Client: How does the starting design, a 93-residue minibinder, sit on the regulatory protein Spx from Lentilactobacillus?

Target: MKVNLLSTPSCTSCRKAKQWLIDHNVEFVERNIFANPLSEQELKQIFMLSEGGTDDVISTRSFVFDQCKDKMSSMTISQVISLLAIHPELIRRPILMDSKRIEFGFNEDEIRCFLPRVTRKCELEQMVREAL

Starting design: GFYKMVLKFLRKIKKKEKSKYVISILSAAINLVKKMEKIMKKNPSEDNDLAMIIAQKLKQRFLRKIKKVMKEKPGSSDMKRFRFAKKIVTYLV

Folding the sequences together gives this model.
């Protein structure tokens, strides 16, 4: 099962996430979302997997966000999705996802969900033993 | 088994704690581990997408809760225990 790495150029966290996937032998496909923008259907899947919705998906760092932040509070999810399809700079990067898991940004602990279950269980058992 | 070991460990730590914030987070973590045990027992291969989506969302809900508590608690010894509980839950699923 391949992980989708959604990234942009000149993104330090995206490079770190890519290197992490390489270092841990996790198969992945990288997509530059500026060159190959996400469709509304792909964005709907991202929101469906997300627990925090707009709090997880929206980047607050762009000029476009500053221009529309007041209007966003009154938008429906469908309206937000339409906006993100047109303005991918509003999407938080990187995104790592497959059919059942999604992670926003680079957090070295949280992205371990993409490792095999046996590996994750072994790491957790060791961590518990060391804390005793 | 695996989940019993994690539960025993979390309960042992909780019994020693006096901070209401740490106790609350450990109680939430214990409840999450119990829910994960039920989900994973029925889905040992992780191939069931819906079961894994539910498990991941429960994990993310807990992580969001602990991040809120960490922001409200100015530099304290509780931060080590919060980070540890967060890490256990993060690696669980």
């Amino acid at each position: 099962m391949k992980v989708n790495l959604l990234s942009t150029p000149s993104c330090t966290s995206c490079r770190k996430a890519k290197q992490w996937l390489i270092d841990h032998n996790v198969e992945f496909v990288e997509r530059n979302i500026f060159a190959n923008p996400l469709s509304e259907q792909e964005l709907k899947q991202i929101f469906m997997l997300s627990e925090g919705g707009t709090d997880d998906v929206i980047s607050t760092r762009s000029f476009v966000f500053d221009q529309c932040k007041d209007k966003m509070s009154s938008m429906t999810i469908s309206q937000v999705i339409s906006l993100l399809a047109i303005h991918p700079e509003l999407i938080r990067r990187p995104i790592l996802m497959d059919s059942k898991r999604i992670e926003f940004g680079f957090n070295e602990d949280e992205i371990r969900c993409f490792l095999p279950r046996v590996t994750r269980k072994c790491e957790l058992e060791q961590m518990v033993r060391e804390a005793l | 088994g695996f989940y019993k070991m994690v539960l025993k460990f979390l309960r042992k730590i909780k019994k020693k704690e006096k901070s209401k914030y740490v106790i609350s987070i450990l109680s939430a973590a214990i409840n999450l581990v119990k829910k994960m045990e039920k989900i994973m027992k029925k889905n040992p291969s992780e191939d069931n997408d819906l079961a894994m989506i539910i498990a991941q969302k429960l994990k993310q809900r807990f992580l969001r809760k602990i991040k809120k508590v960490m922001k409200e608690k100015p530099g304290s010894s509780d931060m080590k225990r919060f980070r540890f509980a967060k890490k256990i839950v993060t690696y669980l699923v």

Consultant: Binder helices 1 and 4 cover the target's C-terminal helix, including L124, M127 and V128. Helix 3 runs across target residues 48 to 51 and 100 to 103, while the loop before it meets target R117. Every structure and outcome here is computed, with no binding measurement behind it.

Client: Does N to S at position 43 make a tighter or looser binder?

Consultant: Looser, by prediction. This binder loop residue only grazes target R117, and serine makes no lasting contact. So small a change hardly explains the loss.

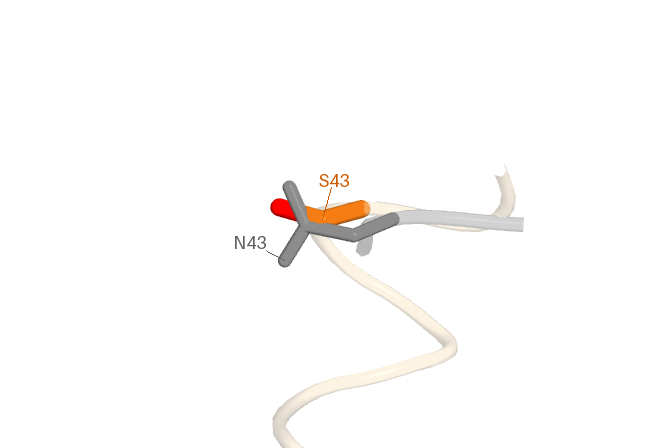
N to S at position 43, with no target residue near enough to draw; close-ups show old side chains gray, new ones orange and target residues blue. Each close-up shows one of several predicted models, with close polar atoms joined by dashes; a bond that most other predictions lack is treated as absent in the text.

Client: Rate L to I at position 92 for affinity.

Consultant: Negative, most likely, in the model. Both residues touch target L124 from helix 4, and isoleucine adds a backbone hydrogen bond to target R117. However, binder E46 loses its salt bridges to target R101 and R120. The branched side chain may seat the helix end differently.

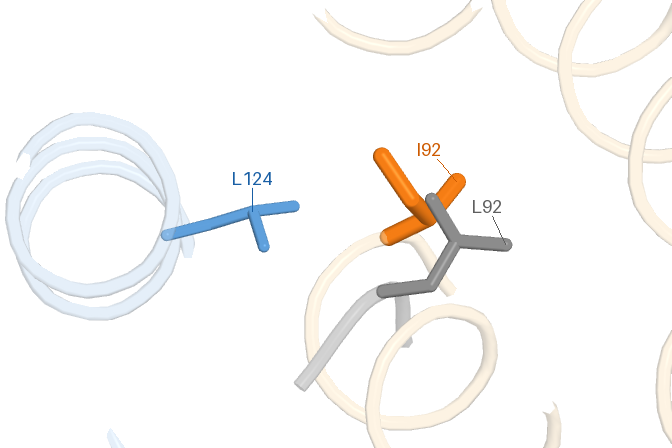
L to I at position 92, beside target L124.

Client: Is F to L at position 2 a gain or a loss?

Consultant: A predicted gain, so this variant becomes the baseline. Leucine in helix 1 lies against target K121, L124 and E125, just as phenylalanine does. A smaller, more flexible side chain may fit better, though the contacts don't show why.

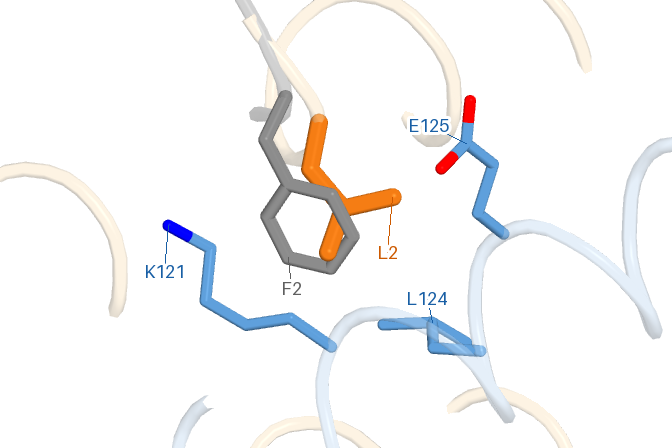
F to L at position 2, with target K121, L124 and E125.

Client: Tighter or looser with L to S at position 63 and K to R at position 87?

Consultant: Looser, as modelled. In helix 3, serine trades packing against target E110 for a hydrogen bond. In helix 4, arginine keeps contact with target M127 and pairs with D109, but approaches the target's positive R112. Binder E46 also loses salt bridges. Neither swap can be blamed from this variant alone.

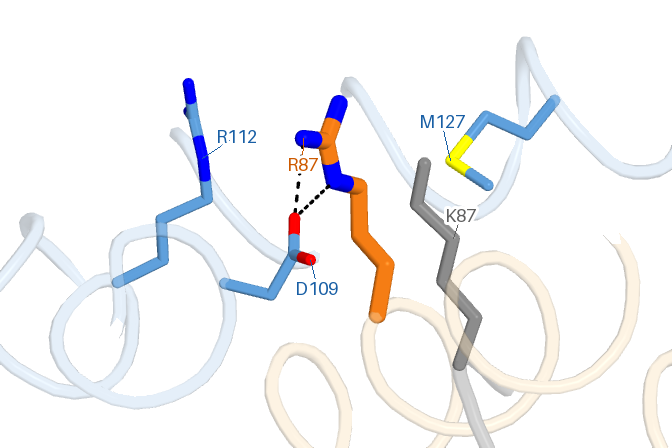
K to R at position 87, with target D109, R112 and M127.

Client: How do you rate Q to E at position 60, F to I at position 84 and K to E at position 87?

Consultant: Strongly negative for predicted affinity, with no reliable placement of the binder. In the baseline, binder Q60 meets target E51 and E103, F84 touches target A131, and K87 touches target M127. New acids near an acidic surface plausibly repel it, but the swaps can't be separated.

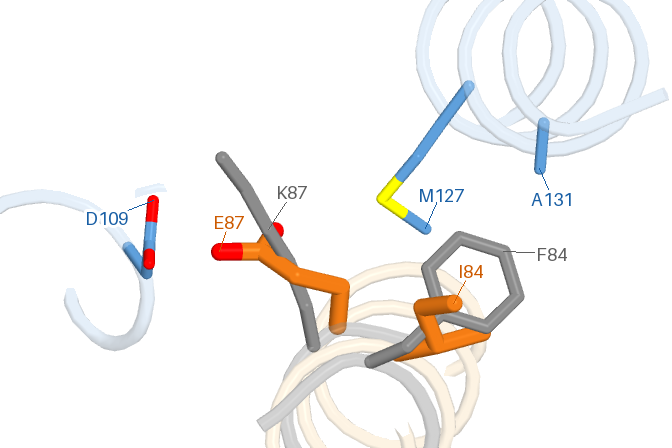
K to E at position 87 and F to I at position 84, overlaid on the baseline pose with target D109, M127 and A131.

Client: Gain or loss for K to R at position 87 alone?

Consultant: Seemingly a large loss in computed binding. Arginine again bridges to target D109 while nearing R112, and binder P44 and D49 lose hydrogen bonds. Repulsion may offset the new bridge. The milder loss with serine at binder position 63 suggests that serine helps.

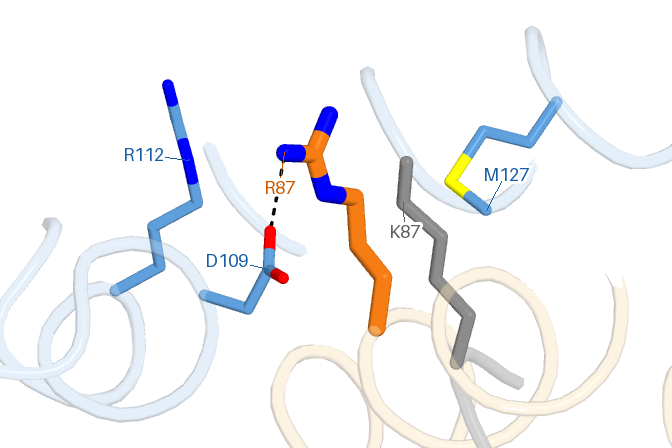
K to R at position 87 alone, near target D109, R112 and M127.

Client: Is M to R at position 40 tighter or looser?

Consultant: Much looser, by prediction. Methionine in helix 2 just brushes target R117, whereas arginine presses a like charge against it. Binder P44 loses its hydrogen bond to that residue, and binder E46 loses salt bridges. Repulsion may unsettle the loop in this baseline.

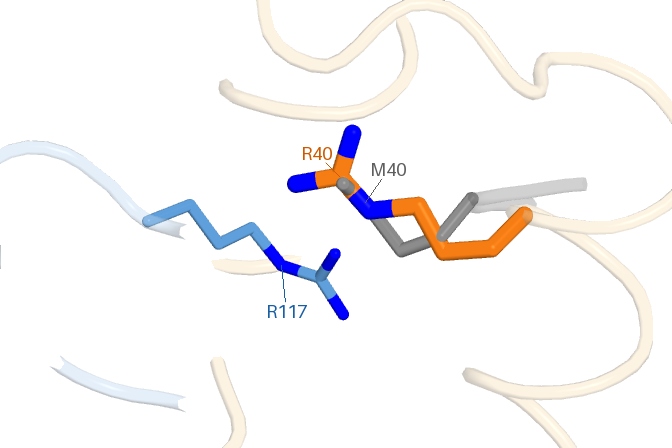
M to R at position 40, beside target R117.

Client: Rate D to E at position 49.

Consultant: Strongly negative, the model suggests. Aspartate in helix 3 hydrogen-bonds to target S99 and rests against K100. Glutamate holds neither, and the binder shifts. The charge is identical, so length probably matters here.

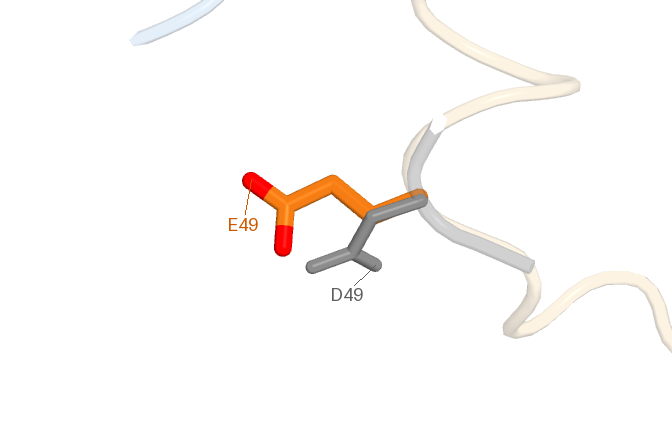
D to E at position 49, with the old binder overlaid on the new pose and no target residue within drawing range.

Client: Gain or loss from L to R at position 2, I to V at position 53 and R to K at position 61?

Consultant: A large predicted loss. Binder R2 brings positive charge near target K121, the shorter V53 no longer reaches target M48, and K61 lacks arginine's salt bridge to target E51. Any of these could contribute.

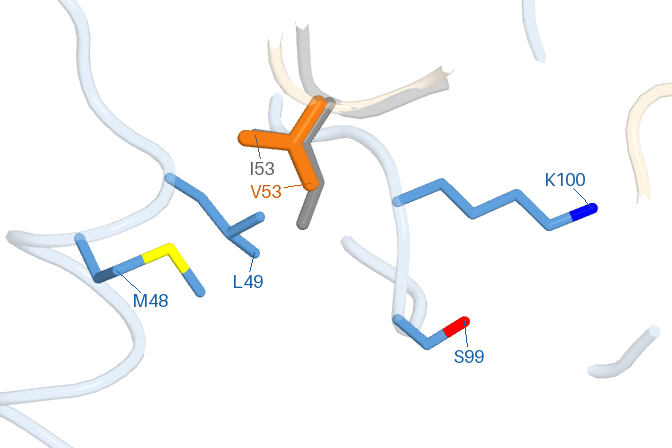
I to V at position 53, with target M48, L49, S99 and K100.

Client: Tighter or looser for K to Q at position 57?

Consultant: Far looser, as computed. Lysine in helix 3 lies along target L49 and E51 and hydrogen-bonds to the backbone of M48. Glutamine keeps none of this, perhaps because it is shorter and uncharged.

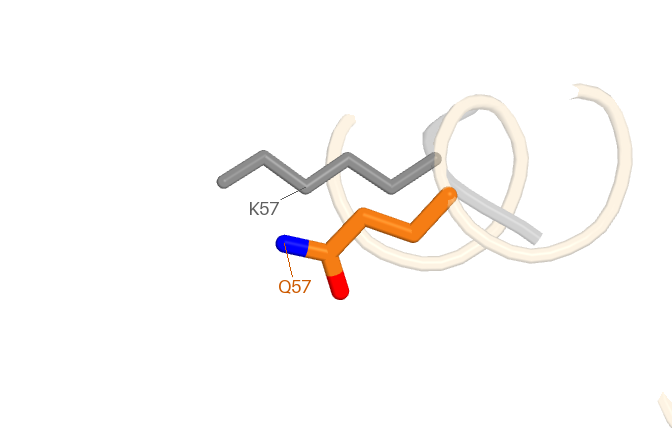
K to Q at position 57, with the old binder overlaid on the new pose and no target residue near enough to show.

Client: And your rating of K to E at position 57?

Consultant: Strongly negative for expected affinity. Glutamate also forfeits lysine's contacts, and the binder moves. It cannot donate the backbone hydrogen bond, and target E51 may repel it.

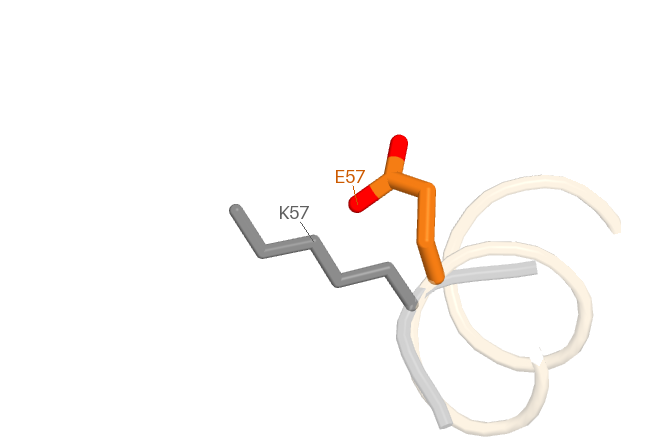
K to E at position 57, with the old binder overlaid on the new pose and no target residue drawn.

Client: Is K to S at position 15 a gain or a loss?

Consultant: Seemingly a wash in the predictions, so the baseline stays. Neither residue at this helix 1 position holds on to the target.

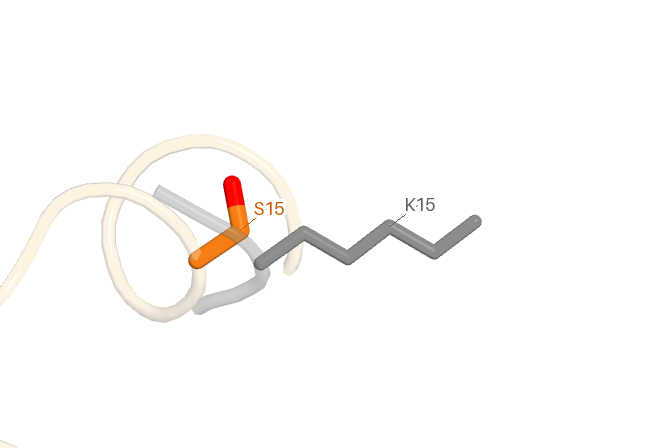
K to S at position 15, with no target residue close enough to draw.

Client: Tighter or looser with M to R at position 40, Q to N at position 56 and K to R at position 87?

Consultant: Tighter, by prediction, and all three enter the baseline. Asparagine in helix 3 keeps glutamine's contact with target R101 and adds a hydrogen bond to the backbone of I102. Binder R87 bridges to target D109, and binder D49 now bridges to target K100. Both arginines still face like charges, and each hurts alone. Asparagine may therefore make the difference, but no variant isolates it.

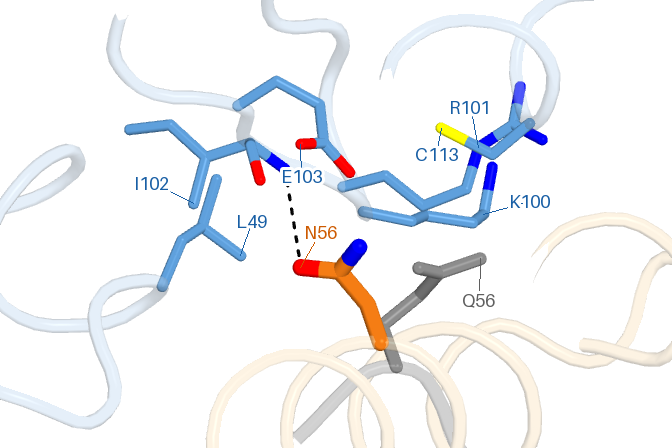
Q to N at position 56, among target L49, K100, R101, I102, E103 and C113.

Client: Rate K to L at position 86.

Consultant: Negative, most likely, for modelled affinity. Leucine in helix 4 lies against target D109 and E110 but gives up lysine's salt bridge to E110. Binder K59 also loses its packing there, so that acid may be left short of partners.

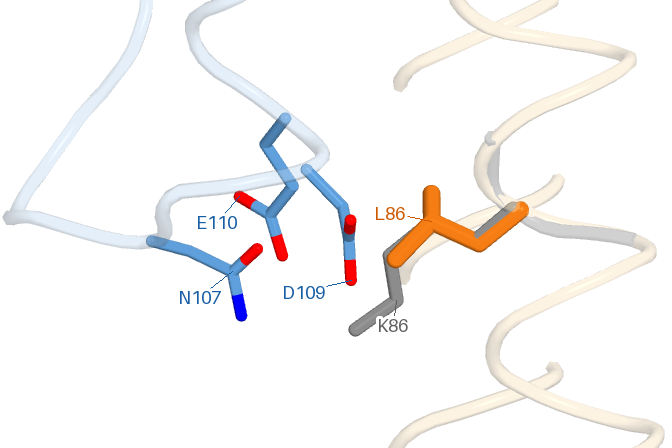
K to L at position 86, with target N107, D109 and E110.

Client: Gain or loss for R to L at position 64?

Consultant: A large computed loss. Arginine in helix 3 forms salt bridges with target E51 and D56, whereas leucine merely touches target E51 and G52. This acidic patch appears to want a positive partner.

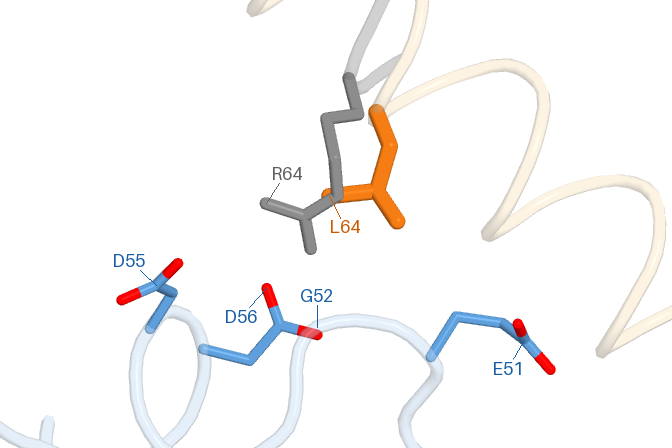
R to L at position 64, with target E51, G52, D55 and D56.

Client: Is K to I at position 57 tighter or looser?

Consultant: Much looser, the model says. Isoleucine preserves the packing against target L49 and E51 but loses the hydrogen bond to M48. Taken with glutamine and glutamate, this suggests the site needs lysine's long reach and charged tip.

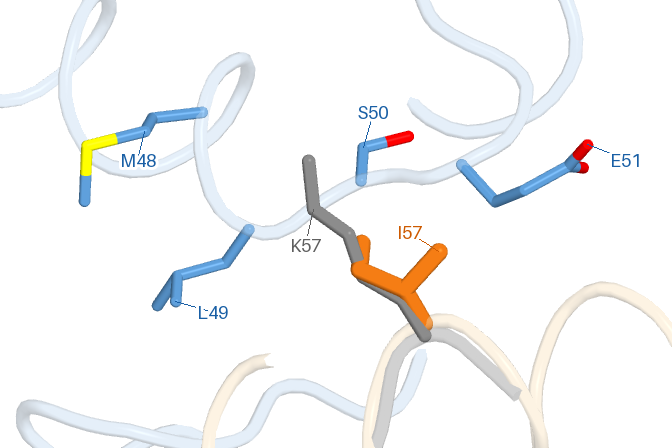
K to I at position 57, with target M48, L49, S50 and E51.

Client: Rate L to S at position 63 together with K to L at position 86.

Consultant: Positive, most likely, for predicted affinity, and both join the baseline. Binder L86 again trades its salt bridge for packing, but now binder S63 hydrogen-bonds to target E110 and binder K59 bridges to it. Since the leucine hurts alone, serine appears to turn the result, perhaps by restoring polar partners to that acid.

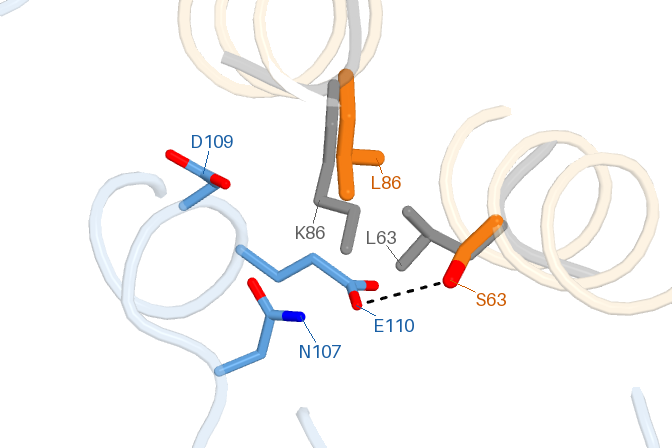
K to L at position 86 and L to S at position 63, with target N107, D109 and E110.

Client: Gain or loss from L to F at position 2, T to K at position 90 and Y to W at position 91?

Consultant: A large predicted loss, with no dependable pose. In the baseline, binder T90 nestles against target E110, R112 and C113, while binder Y91 hydrogen-bonds to target R112 and E123. Lysine could crowd that site, tryptophan lacks tyrosine's hydroxyl, and phenylalanine undoes an earlier gain. Their shares are unknown.

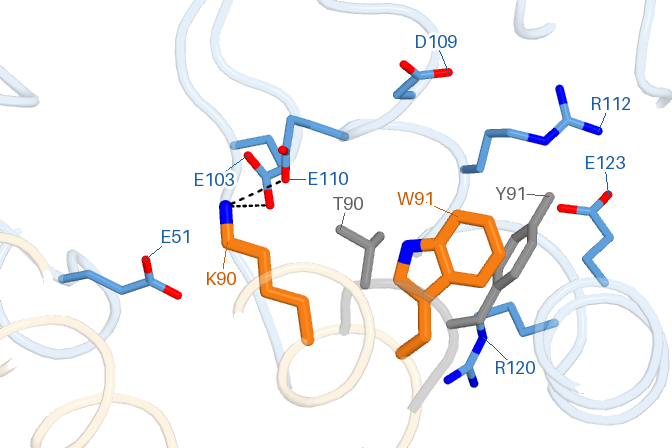
Y to W at position 91 and T to K at position 90, with target E51, E103, D109, E110, R112, R120 and E123.

Client: Tighter or looser with R to K at position 83?

Consultant: Neither; predicted affinity about matches the baseline, which stays. Lysine in helix 4 loses arginine's packing against target D109 but keeps the salt bridge, so the charge seems sufficient.

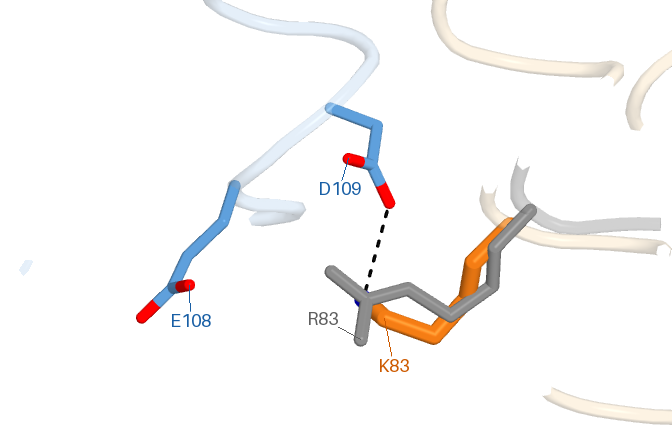
R to K at position 83, with target E108 and D109.

Client: Which design comes out best overall?

Consultant: The one carrying L2, R40, N56, S63, L86 and R87. Its predicted binding is far better than the starting design's, and its interface is modelled confidently.

Final design: GLYKMVLKFLRKIKKKEKSKYVISILSAAINLVKKMEKIRKKNPSEDNDLAMIIANKLKQRFSRKIKKVMKEKPGSSDMKRFRFALRIVTYLV

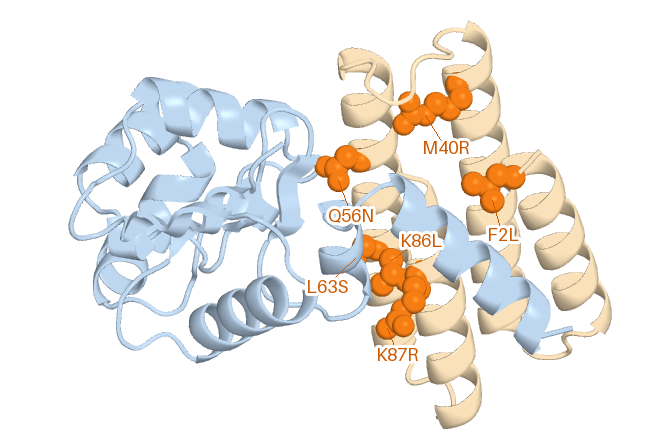
The final complex, with the target pale blue, the binder pale orange and side chains changed from the start as orange spheres.

Client: So what does this target want from a binder?

Consultant: The predictions favor nonpolar cover for its C-terminal helix, from binder L2, F9, F84, I88 and L92, with Y91 adding hydrogen bonds. Along helix 3, they favor a short acid at 49 for target K100, lysine at 57 for the M48 backbone, and arginine at 64 for the E51 and D56 patch. Target D109 takes either positive residue at binder position 83. Small polar residues at binder positions 56 and 63 suit the target's I102 backbone and E110, though both appear only in combinations.

The predictions argue against lengthening binder D49, replacing K57 or R64, and probably against adding acids opposite the target's own. Binder R40, L86 and R87 each lose when introduced alone, so avoid adopting them without their accompanying swaps.